# Mutating a minibinder against BioD

The starting design was a minibinder of 94 residues that laid its second helix across helices and strands of its target, the ATP-dependent dethiobiotin synthetase BioD from Emcibacteraceae.

Target sequence: MSRIIFVTSTGTGIGKTHVTCEAIRNRINSGFLVNALKPIISGFDPAEVENSDTGLLLQALGRDSSEENIAAISPWRFSAPLSPDQAAVQEDQPLDLDALVEFCKTSCRDDYDYHFIEGVGGLMVPLNDRHTVLDWIKALDCDIWLVAGTYLGSLSHTLTACDVLHHHDIKLSQLILSESAENSVGLQQTATTLGNFLQKIPITGIRRQEEN

Starting design: SENEETLTIKGVKFVIDKEELSEEEVKVILETLKSIAKQVEKIDDDDITKDDVIDMAFLPLGFLKEVDKSLGFVQKLKLSKNGEPPVFKFTKKN

Modelled complex:
Amino acid sequence: MSRIIFVTSTGTGIGKTHVTCEAIRNRINSGFLVNALKPIISGFDPAEVENSDTGLLLQALGRDSSEENIAAISPWRFSAPLSPDQAAVQEDQPLDLDALVEFCKTSCRDDYDYHFIEGVGGLMVPLNDRHTVLDWIKALDCDIWLVAGTYLGSLSHTLTACDVLHHHDIKLSQLILSESAENSVGLQQTATTLGNFLQKIPITGIRRQEEN
Amino acid sequence: SENEETLTIKGVKFVIDKEELSEEEVKVILETLKSIAKQVEKIDDDDITKDDVIDMAFLPLGFLKEVDKSLGFVQKLKLSKNGEPPVFKFTKKN
């Protein structure tokens, strides 16, 4: 019986891929069979795959960056560094929610122990003129991880995202605080403050790892 | 206090191999696990799963090793099929 985890975030560049890659490596190192998907990626440069979200996921999975492996995890690839709805319009490749959900369900085969599905942008980012990432999450029956930052203003962004999930009866499995480069009050105090408002949700803090 | 330190959180068994790990590694792992246990204690049983606890343990310790290169422990999870609890073990790098 495989476990499916959707990794979403409060915004772009918060740390979804970093969190997902570590989660993959942890399970592979424990001997589990792991798969991962990044179905929609924007700002994708085929000449620079290794540093893209897709390339980093492939590396964590121990797979090469062949076109076949890229297409298997990221079938919707846009070069425009825009939100997915805008990139799709600009490149004349509209995003269809039913196709996206079918891809995920077909790819999440039972012979894996874990499947990670990495979202695009933040929780409410539009995919097209009718649907957001939230609609995609609602169409999947899986565990949800929300990645949030610790920058000034992140408390409001995080509580807003959690409130949206709550109103849609979506239970978070984890709120993951990814320490930002520029902190307001720091990781521990951010976690403590959020815990006062989010008493039913596990909150996990991740320190920023920076090469000196 | 023999060769191993053991802690159970929400039916997940955590085992720290004290013979193979440094005193600092054991301390860091225990501090993290105790923090997790304290948080889990405040969450109703119906709102948290064994998988949630496993996730709470995997991520912070993995990233801490990236920041502090003196930490060489590895973490391994074994899921049991016959009603036995999941076991999360901390040991030296192989």
């Amino acid at each position: 019986m495989s476990r499916i985890i959707f990794v979403t975030s409060t915004g772009t560049g918060i740390g979804k891929t970093h969190v997902t890659c570590e989660a993959i490596r942890n399970r592979i190192n424990s001997g589990f069979l792991v798969n991962a998907l990044k179905p929609i990626i924007s700002g994708f440069d085929p000449a620079e795959v290794e540093n893209s979200d897709t390339g980093l996921l492939l590396q964590a999975l121990g797979r090469d960056s062949s076109e076949e492996n890229i297409a298997a995890i990221s079938p919707w690839r846009f070069s425009a560094p825009l939100s997915p709805d805008q990139a799709a319009v600009q490149e004349d490749q509209p995003l269809d929610l039913d196709a996206l959900v079918e891809f995920c369900k077909t790819s999440c085969r039972d012979d894996y122990d874990y499947h990670f599905i990495e979202g695009v942008g933040g929780l409410m980012v539009p995919l097209n003129d009718r649907h957001t990432v939230l609609d995609w999450i609602k169409a999947l029956d899986c565990d949800i991880w929300l990645v949030a930052g610790t920058y000034l203003g992140s408390l409001s962004h995080t509580l807003t995202a959690c409130d949206v999930l709550h109103h849609h009866d979506i239970k978070l499995s984890q709120l993951i605080l990814s320490e930002s480069a520029e902190n307001s009050v720091g990781l521990q105090q951010t976690a403590t403050t959020l815990g006062n408002f989010l008493q039913k949700i596990p909150i996990t803090g991740i320190r920023r790892q920076e090469e000196n | 206090s023999e060769n191993e330190e053991t802690l159970t959180i929400k039916g997940v068994k955590f085992v720290i191999d004290k013979e193979e790990l440094s005193e600092e590694e054991v301390k860091v792992i225990l501090e993290t696990l105790k923090s997790i246990a304290k948080q889990v204690e405040k969450i109703d049983d119906d709102d948290i799963t064994k998988d949630d606890v496993i996730d709470m343990a995997f991520l912070p310790l993995g990233f801490l090793k990236e920041v502090d290169k003196s930490l060489g422990f590895v973490q391994k999870l074994k899921l049991s099929k016959n009603g036995e609890p999941p076991v999360f073990k901390f040991t030296k790098k192989n």

All structures and binding effects described here are computed, and only experiments could confirm them.

At one end of the helix, binder Asp51 and Asp55 paired with target arginines. Further along, binder Met56, Leu59, Pro60 and Phe63 covered a largely nonpolar surface that included target Trp145, Ile176, Pro202 and Ile206. Binder Gln39, Ile43 and Ile48 flanked the helix near target residues 200 to 203, while binder Leu77 and Leu79 rested on target Phe32. Each variant was made from the template, meaning the best design up to that point. Residues below belong to the binder unless assigned to the target.

## The central helix and its polar contacts

The pair Asp52Glu and Val67Tyr was computed to be favorable. Asp52 had rested against target Ser173 and made a backbone hydrogen bond to target Gln174. Glu52, longer by a methylene group, formed a salt bridge with target Lys171 and a hydrogen bond to target Ser173. Tyr67 kept the valine's contact with target Gln209, and also lay against target Arg208 and hydrogen-bonded to the backbone of target Arg207. Greater reach at either position could explain the gain, and both mutations entered the template.

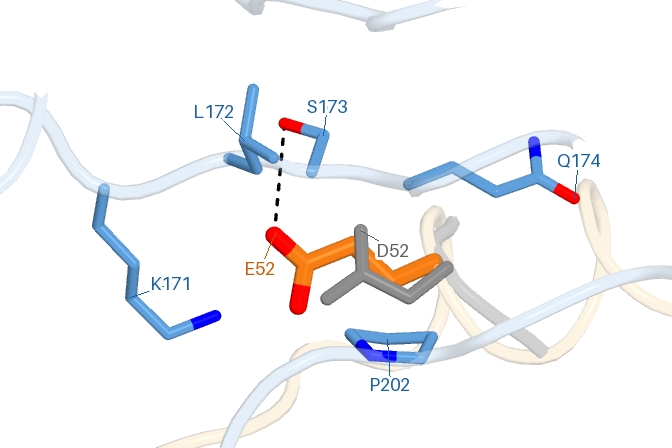
Asp52Glu near target Lys171 and Ser173, with the old side chain in gray, the new one in orange and target residues in blue. Each close-up shows one of several predicted models, with close polar atoms joined by dashes; a bond that most other predictions lack is treated as absent in the text.

Glu52Ala with Gln75Arg was predicted to be strongly deleterious. Alanine gave up the bonds to target Lys171 and Ser173. Arg75 only grazed target Asn26 and Ser30, without the backbone hydrogen bond that Gln75 had made to the serine. Removing the carboxylate at position 52 was a likely cause, although the arginine may have contributed.

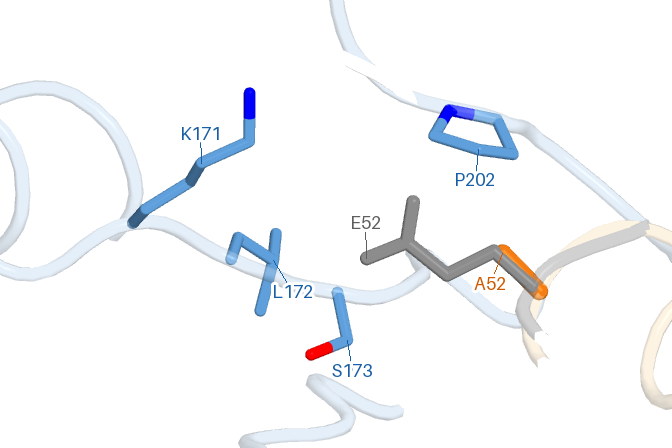
Glu52Ala beside target Lys171, Ser173 and Pro202.

A variant carrying Asp55Ser and Phe58Tyr was computed to be highly unfavorable. Asp55 had formed salt bridges with target Arg3 and Arg27 and a hydrogen bond to target Trp145, whereas serine offered only a hydrogen bond to target Arg27. Tyr58 preserved the ring's packing against target Asn26 and Arg27 and added a hydrogen bond to target Ser30, apparently too little to replace the charged network.

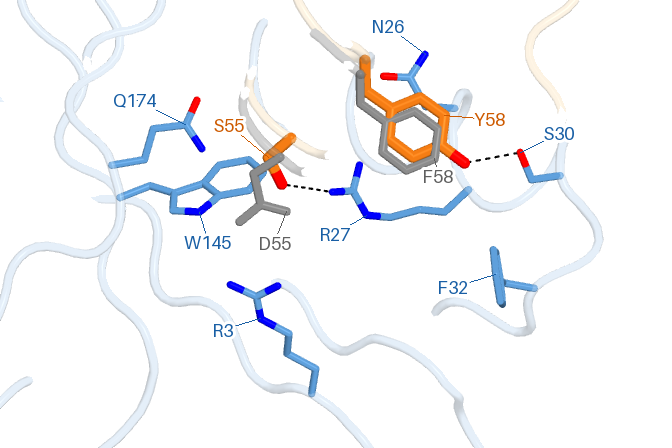
Asp55Ser and Phe58Tyr among target Arg3, Asn26, Arg27, Ser30 and Trp145.

Asp55Glu and Leu77Met together were predicted to be markedly deleterious. Glu55 still paired with target Arg27 but lost the salt bridge to target Arg3 and the hydrogen bond to target Trp145. Met77 lay against target Phe32, as leucine had. The contacts suggested that position 55 depended on the placement of its carboxylate as well as on its charge.

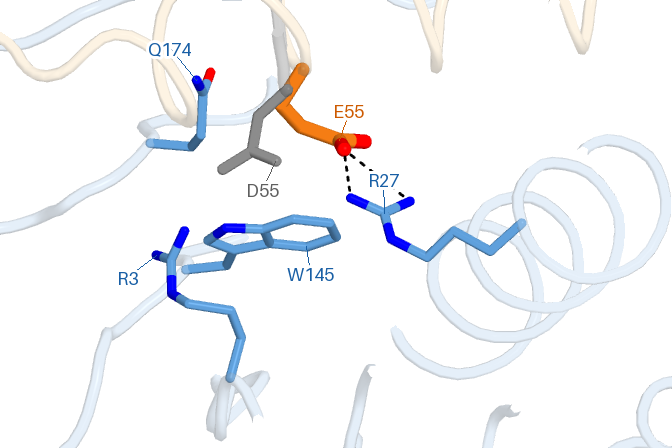
Asp55Glu with target Arg3, Arg27, Trp145 and Gln174.

Combining Ile43Val with Phe63Tyr was computed to be unfavorable. The shorter Val43 no longer reached target Lys200. Phe63 had nestled among target His18, Val19, Glu22 and Ile206, but Tyr63 lay against target Leu187 instead. A hydroxyl group is costly to bury without a partner, which may have kept tyrosine out of the original site.

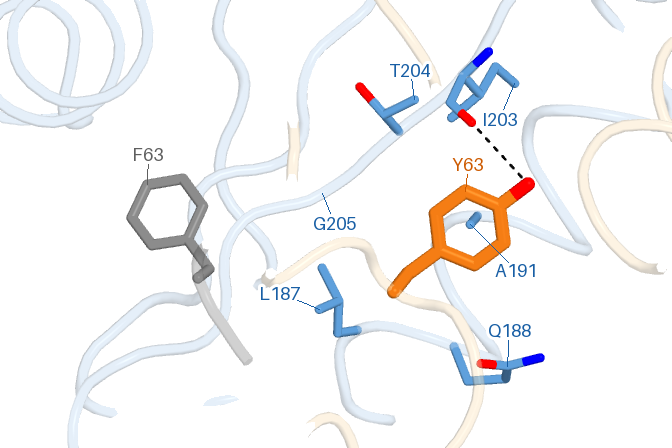
Phe63Tyr near target Leu187, Ile203 and Thr204, with the old binder superimposed on the new pose.

Gly62Ser with Glu66Gln was predicted to be beneficial. Glycine had scarcely met the target, whereas Ser62 hydrogen-bonded to target Glu22 and Asn26. Glu66 had formed a salt bridge with target Arg25 but also sat close to the negative charge of target Glu22. Neutral Gln66 shed both interactions and made little contact. The new hydrogen bonds, relief of repulsion or both may have helped. This variant became the template, retaining Glu52 and Tyr67.

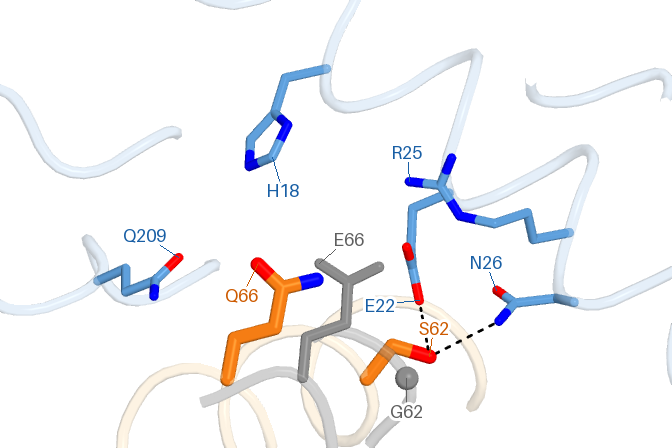
Gly62Ser and Glu66Gln facing target His18, Glu22, Arg25 and Asn26.

On this template, Asp55Glu with Leu64Ala was computed to be strongly unfavorable. Glu55 kept both arginine partners this time, but again lacked the hydrogen bond to target Trp145. As in the earlier Glu55 variant, Glu52 also lost its hydrogen bond to target Ser173, suggesting that the longer side chain disturbed its neighbors. Position 64 had no lasting target contact before or after, so any effect there was probably indirect.

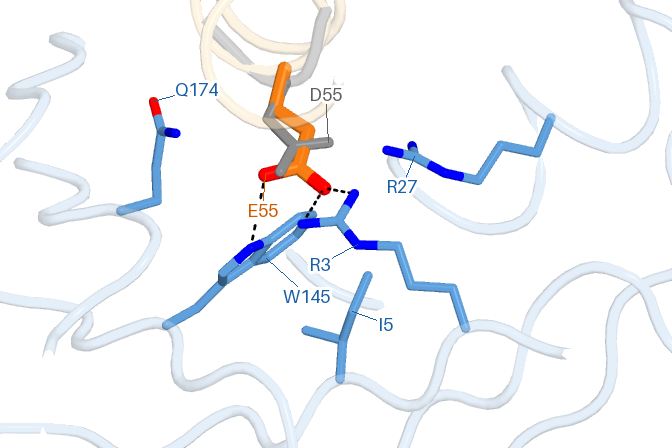
Asp55Glu surrounded by target Arg3, Ile5, Arg27 and Trp145.

The mutations Glu52Gly and Phe58Leu were predicted to be severely deleterious. The variant could not be placed reliably on the target, so its contacts offered no explanation. In general terms, glycine removed the carboxylate that had engaged target Lys171 and may have loosened the helix, while leucine removed the ring that had covered target Asn26 and Arg27.

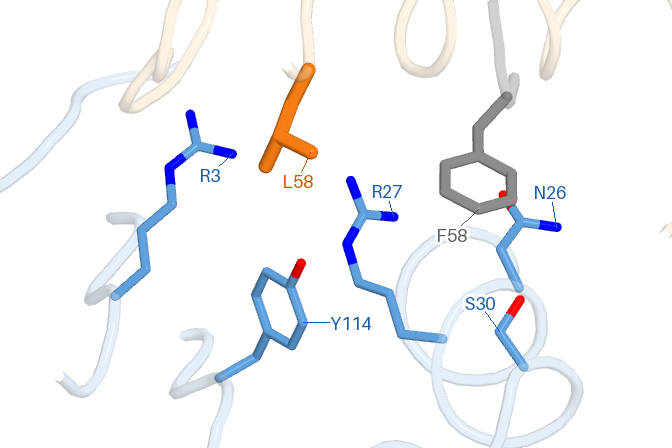
Phe58Leu near target Asn26, Arg27 and Ser30, with the variant superimposed on the earlier design's pose.

## The nonpolar face and its flanks

Phe63Leu with Lys76Glu was computed to be unfavorable. Leu63 still touched target Glu22 and Ile206 but fell short of target His18, so it probably filled the site less completely than the ring. Glu76 lost the hydrogen bond that lysine had made to the backbone of target Asn29. Either loss could have accounted for the result.

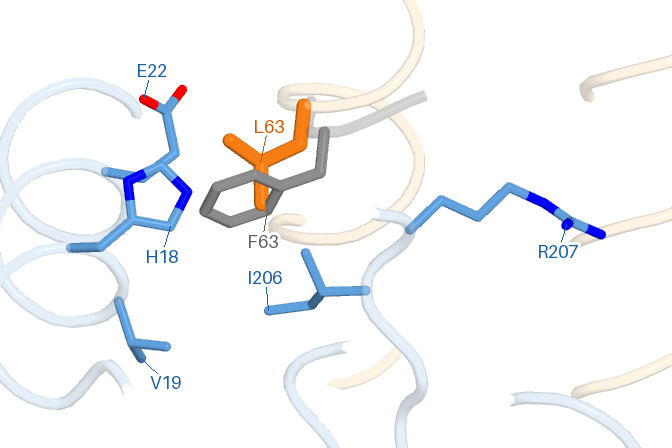
Phe63Leu against target His18, Val19, Glu22 and Ile206.

Introducing Leu59Ile and Leu77Pro was predicted to be deleterious. Leu59 had contacted target Glu22, Ala23 and Ile176. The β-branched isoleucine kept the last of these and exchanged the others for target Trp145, Gln174 and Ile206. Pro77 stayed against target Phe32 but lost the backbone hydrogen bond to target Ser30. Proline lacks an amide hydrogen and generally suits strands poorly, which may have outweighed any new packing.

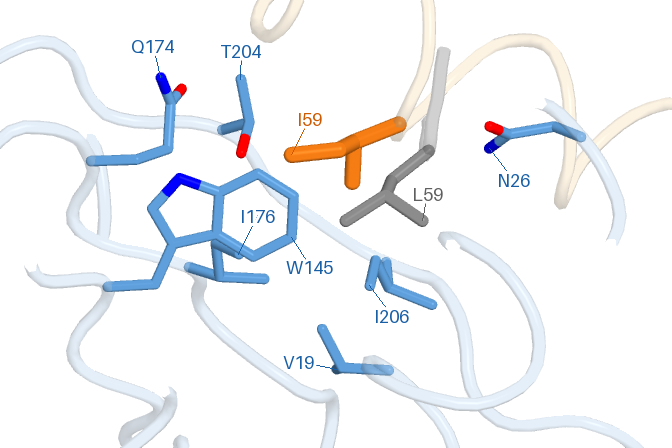
Leu59Ile among target Trp145, Gln174, Ile176 and Ile206.

The variant with Asp51Glu and Leu79Lys was computed to be unfavorable. Glu51 maintained the salt bridge to target Arg3, and Lys79 still leaned on target Phe32, although Tyr67 parted from target Glu210. These small changes did not clearly explain the outcome. A charged lysine may simply have been a poorer cover than leucine for an aromatic ring.

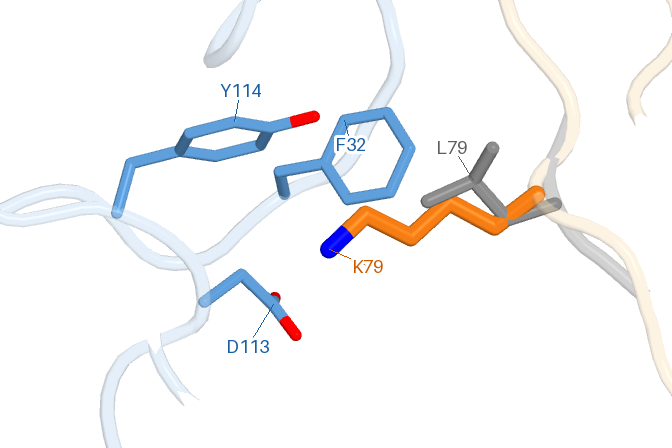
Leu79Lys beside target Phe32, Asp113 and Tyr114.

Leu59His paired with Gln66Ser was predicted to be highly deleterious. His59 contacted target Trp145 in place of the leucine's partners. Nearby, Ser62 lost its hydrogen bond to target Asn26, and Phe63 came away from target Glu22 and Ile206. Ser66 made no stable contact, but glutamine had made little, so a polar ring in the nonpolar center of the interface seemed the likelier cause.

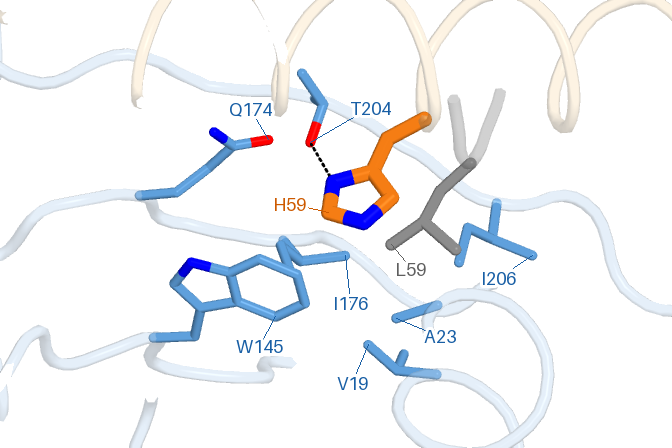
Leu59His with target Ala23, Trp145, Ile176 and Ile206.

Together, Ile43Leu and Leu77Pro were computed to be very unfavorable. Leu43 retained the contact with target Lys200, while Pro77 again lacked the backbone hydrogen bond to target Ser30. Elsewhere, the salt bridge between Asp51 and target Arg3 disappeared. The recurrence strengthened the case against proline, though its effect could not be separated from that of Leu43.

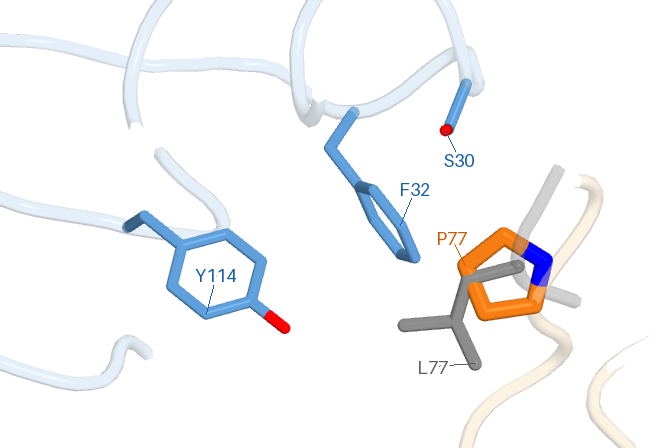
Leu77Pro next to target Ser30, Phe32 and Tyr114.

## The helix ends and the rim

Glu52Tyr with Tyr67Gly was predicted to be strongly deleterious. Glu52 had held target Lys171 and Ser173, and Tyr67 had engaged target Arg207 and Glu210 in this template. Neither replacement made a persistent contact, and the binder adopted a different pose, plausibly because both ends of the helix had been released at once.

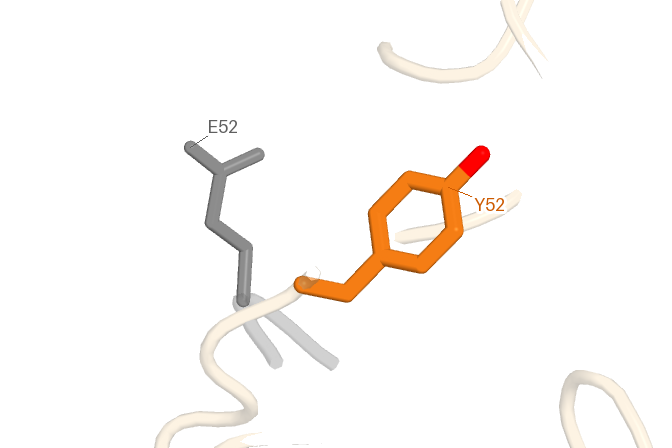
Glu52Tyr with the old binder superimposed on the new pose and no target residue near enough to be drawn.

The combination of Lys69Met and Leu79Lys was computed to be markedly unfavorable. Lys69 had only brushed target Gln209, and methionine found no regular partner. Lys79 left target Phe32 for a glancing contact with target Met1. The binder shifted, and Asp55 lost its hydrogen bond to target Trp145. Both Lys79 variants were thus consistent with a preference for a nonpolar residue there, though neither isolated it.

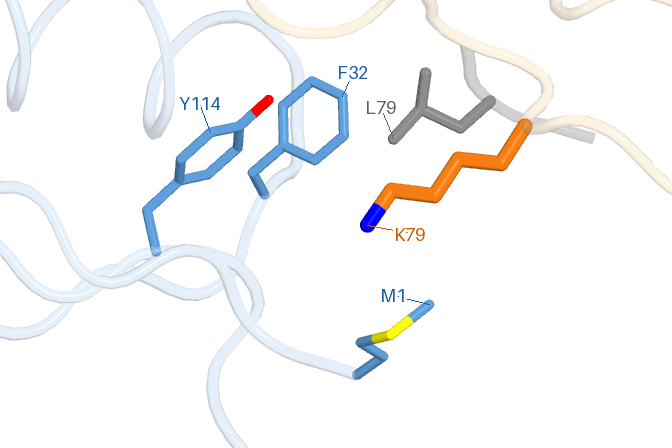
Leu79Lys near target Met1, Phe32 and Tyr114.

Pro60Val with Leu77Ile was predicted to be deleterious. Val60 sat on target Thr204 as proline had, and Ile77 stayed on target Phe32 but without the backbone hydrogen bond to target Ser30. The hydrogen bond from Asp55 to target Trp145 also disappeared. Changes in nonpolar shape may have been enough to misalign these polar groups.

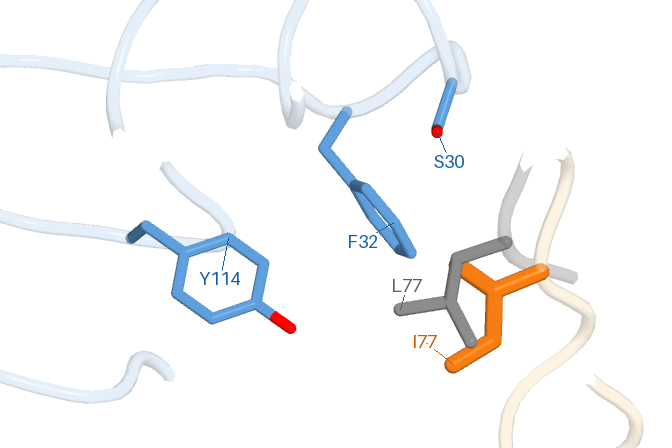
Leu77Ile alongside target Ser30, Phe32 and Tyr114.

A variant bearing Glu52Tyr and Gln66Tyr was computed to be severely unfavorable. No dependable binding pose emerged, leaving the cause uncertain. Gln66 had little contact to lose, whereas a bulky, neutral Tyr52 could not reproduce the salt bridge to target Lys171. Every variant lacking an acid at position 52 had carried a large predicted penalty.

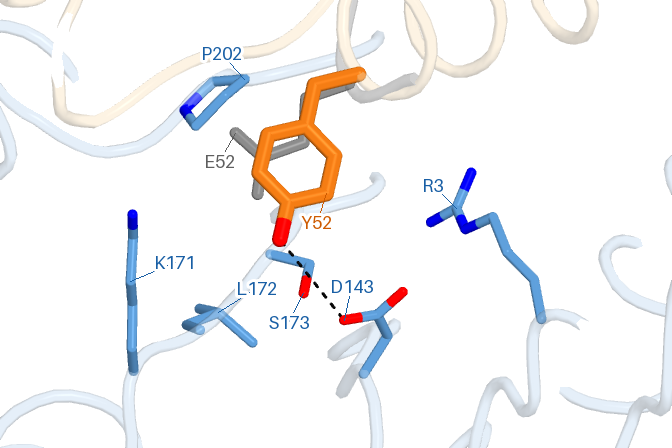
Glu52Tyr with target Arg3, Asp143, Lys171 and Ser173.

Asp51Glu combined with Phe63Leu was predicted to be highly deleterious. Glu51 touched target Arg3 but this time formed no salt bridge, and Leu63 again missed target His18. Met56 and Tyr67 also lost packing against target Thr204 and Arg207, respectively. Two conservative mutations may therefore have loosened the helix along much of its length.

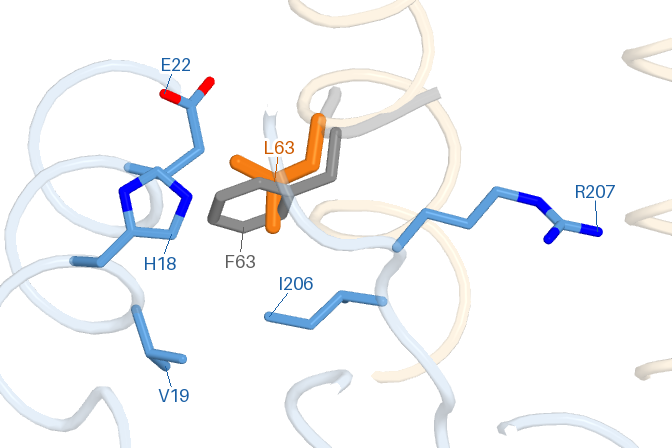
Phe63Leu among target His18, Glu22, Ile206 and Arg207.

## The interface as a whole

The design with the best predicted binding carried Asp52Glu, Gly62Ser, Glu66Gln and Val67Tyr, and its interface was modelled with confidence.

Final design: SENEETLTIKGVKFVIDKEELSEEEVKVILETLKSIAKQVEKIDDDDITKDEVIDMAFLPLSFLKQYDKSLGFVQKLKLSKNGEPPVFKFTKKN

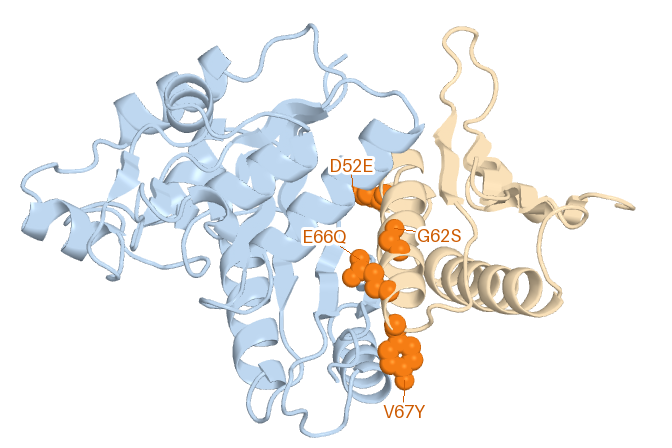
The whole final complex, with the target in pale blue, the binder in pale orange and side chains that differ from the start as orange spheres.

Because the mutations came in pairs, preferences at single positions remain inferences. The predictions favor an acidic end on the binding helix, with Asp51 facing target Arg3, Glu52 reaching target Lys171 and Ser173, and the short Asp55 joining target Arg3, Arg27 and Trp145. In the middle they favor nonpolar side chains of particular shapes: Phe58 over target Asn26 and Arg27, Leu59 against target Ala23 and Ile176, and Phe63 between target His18 and Ile206.

Near target Glu22, the predictions favor neutral polar residues such as Ser62 and Gln66, followed by a large Tyr67 that can pack and hydrogen-bond at target Arg207. On the flank, they favor leucines at positions 77 and 79 over target Phe32, with the hydrogen bonds to target Asn29 and Ser30 intact. They weigh against removing the acid at 52, lengthening the acid at 51 or 55, or neutralizing 55. They also disfavor polar rings at 59 or 63, a smaller residue at 63, proline at 77 and lysine at 79.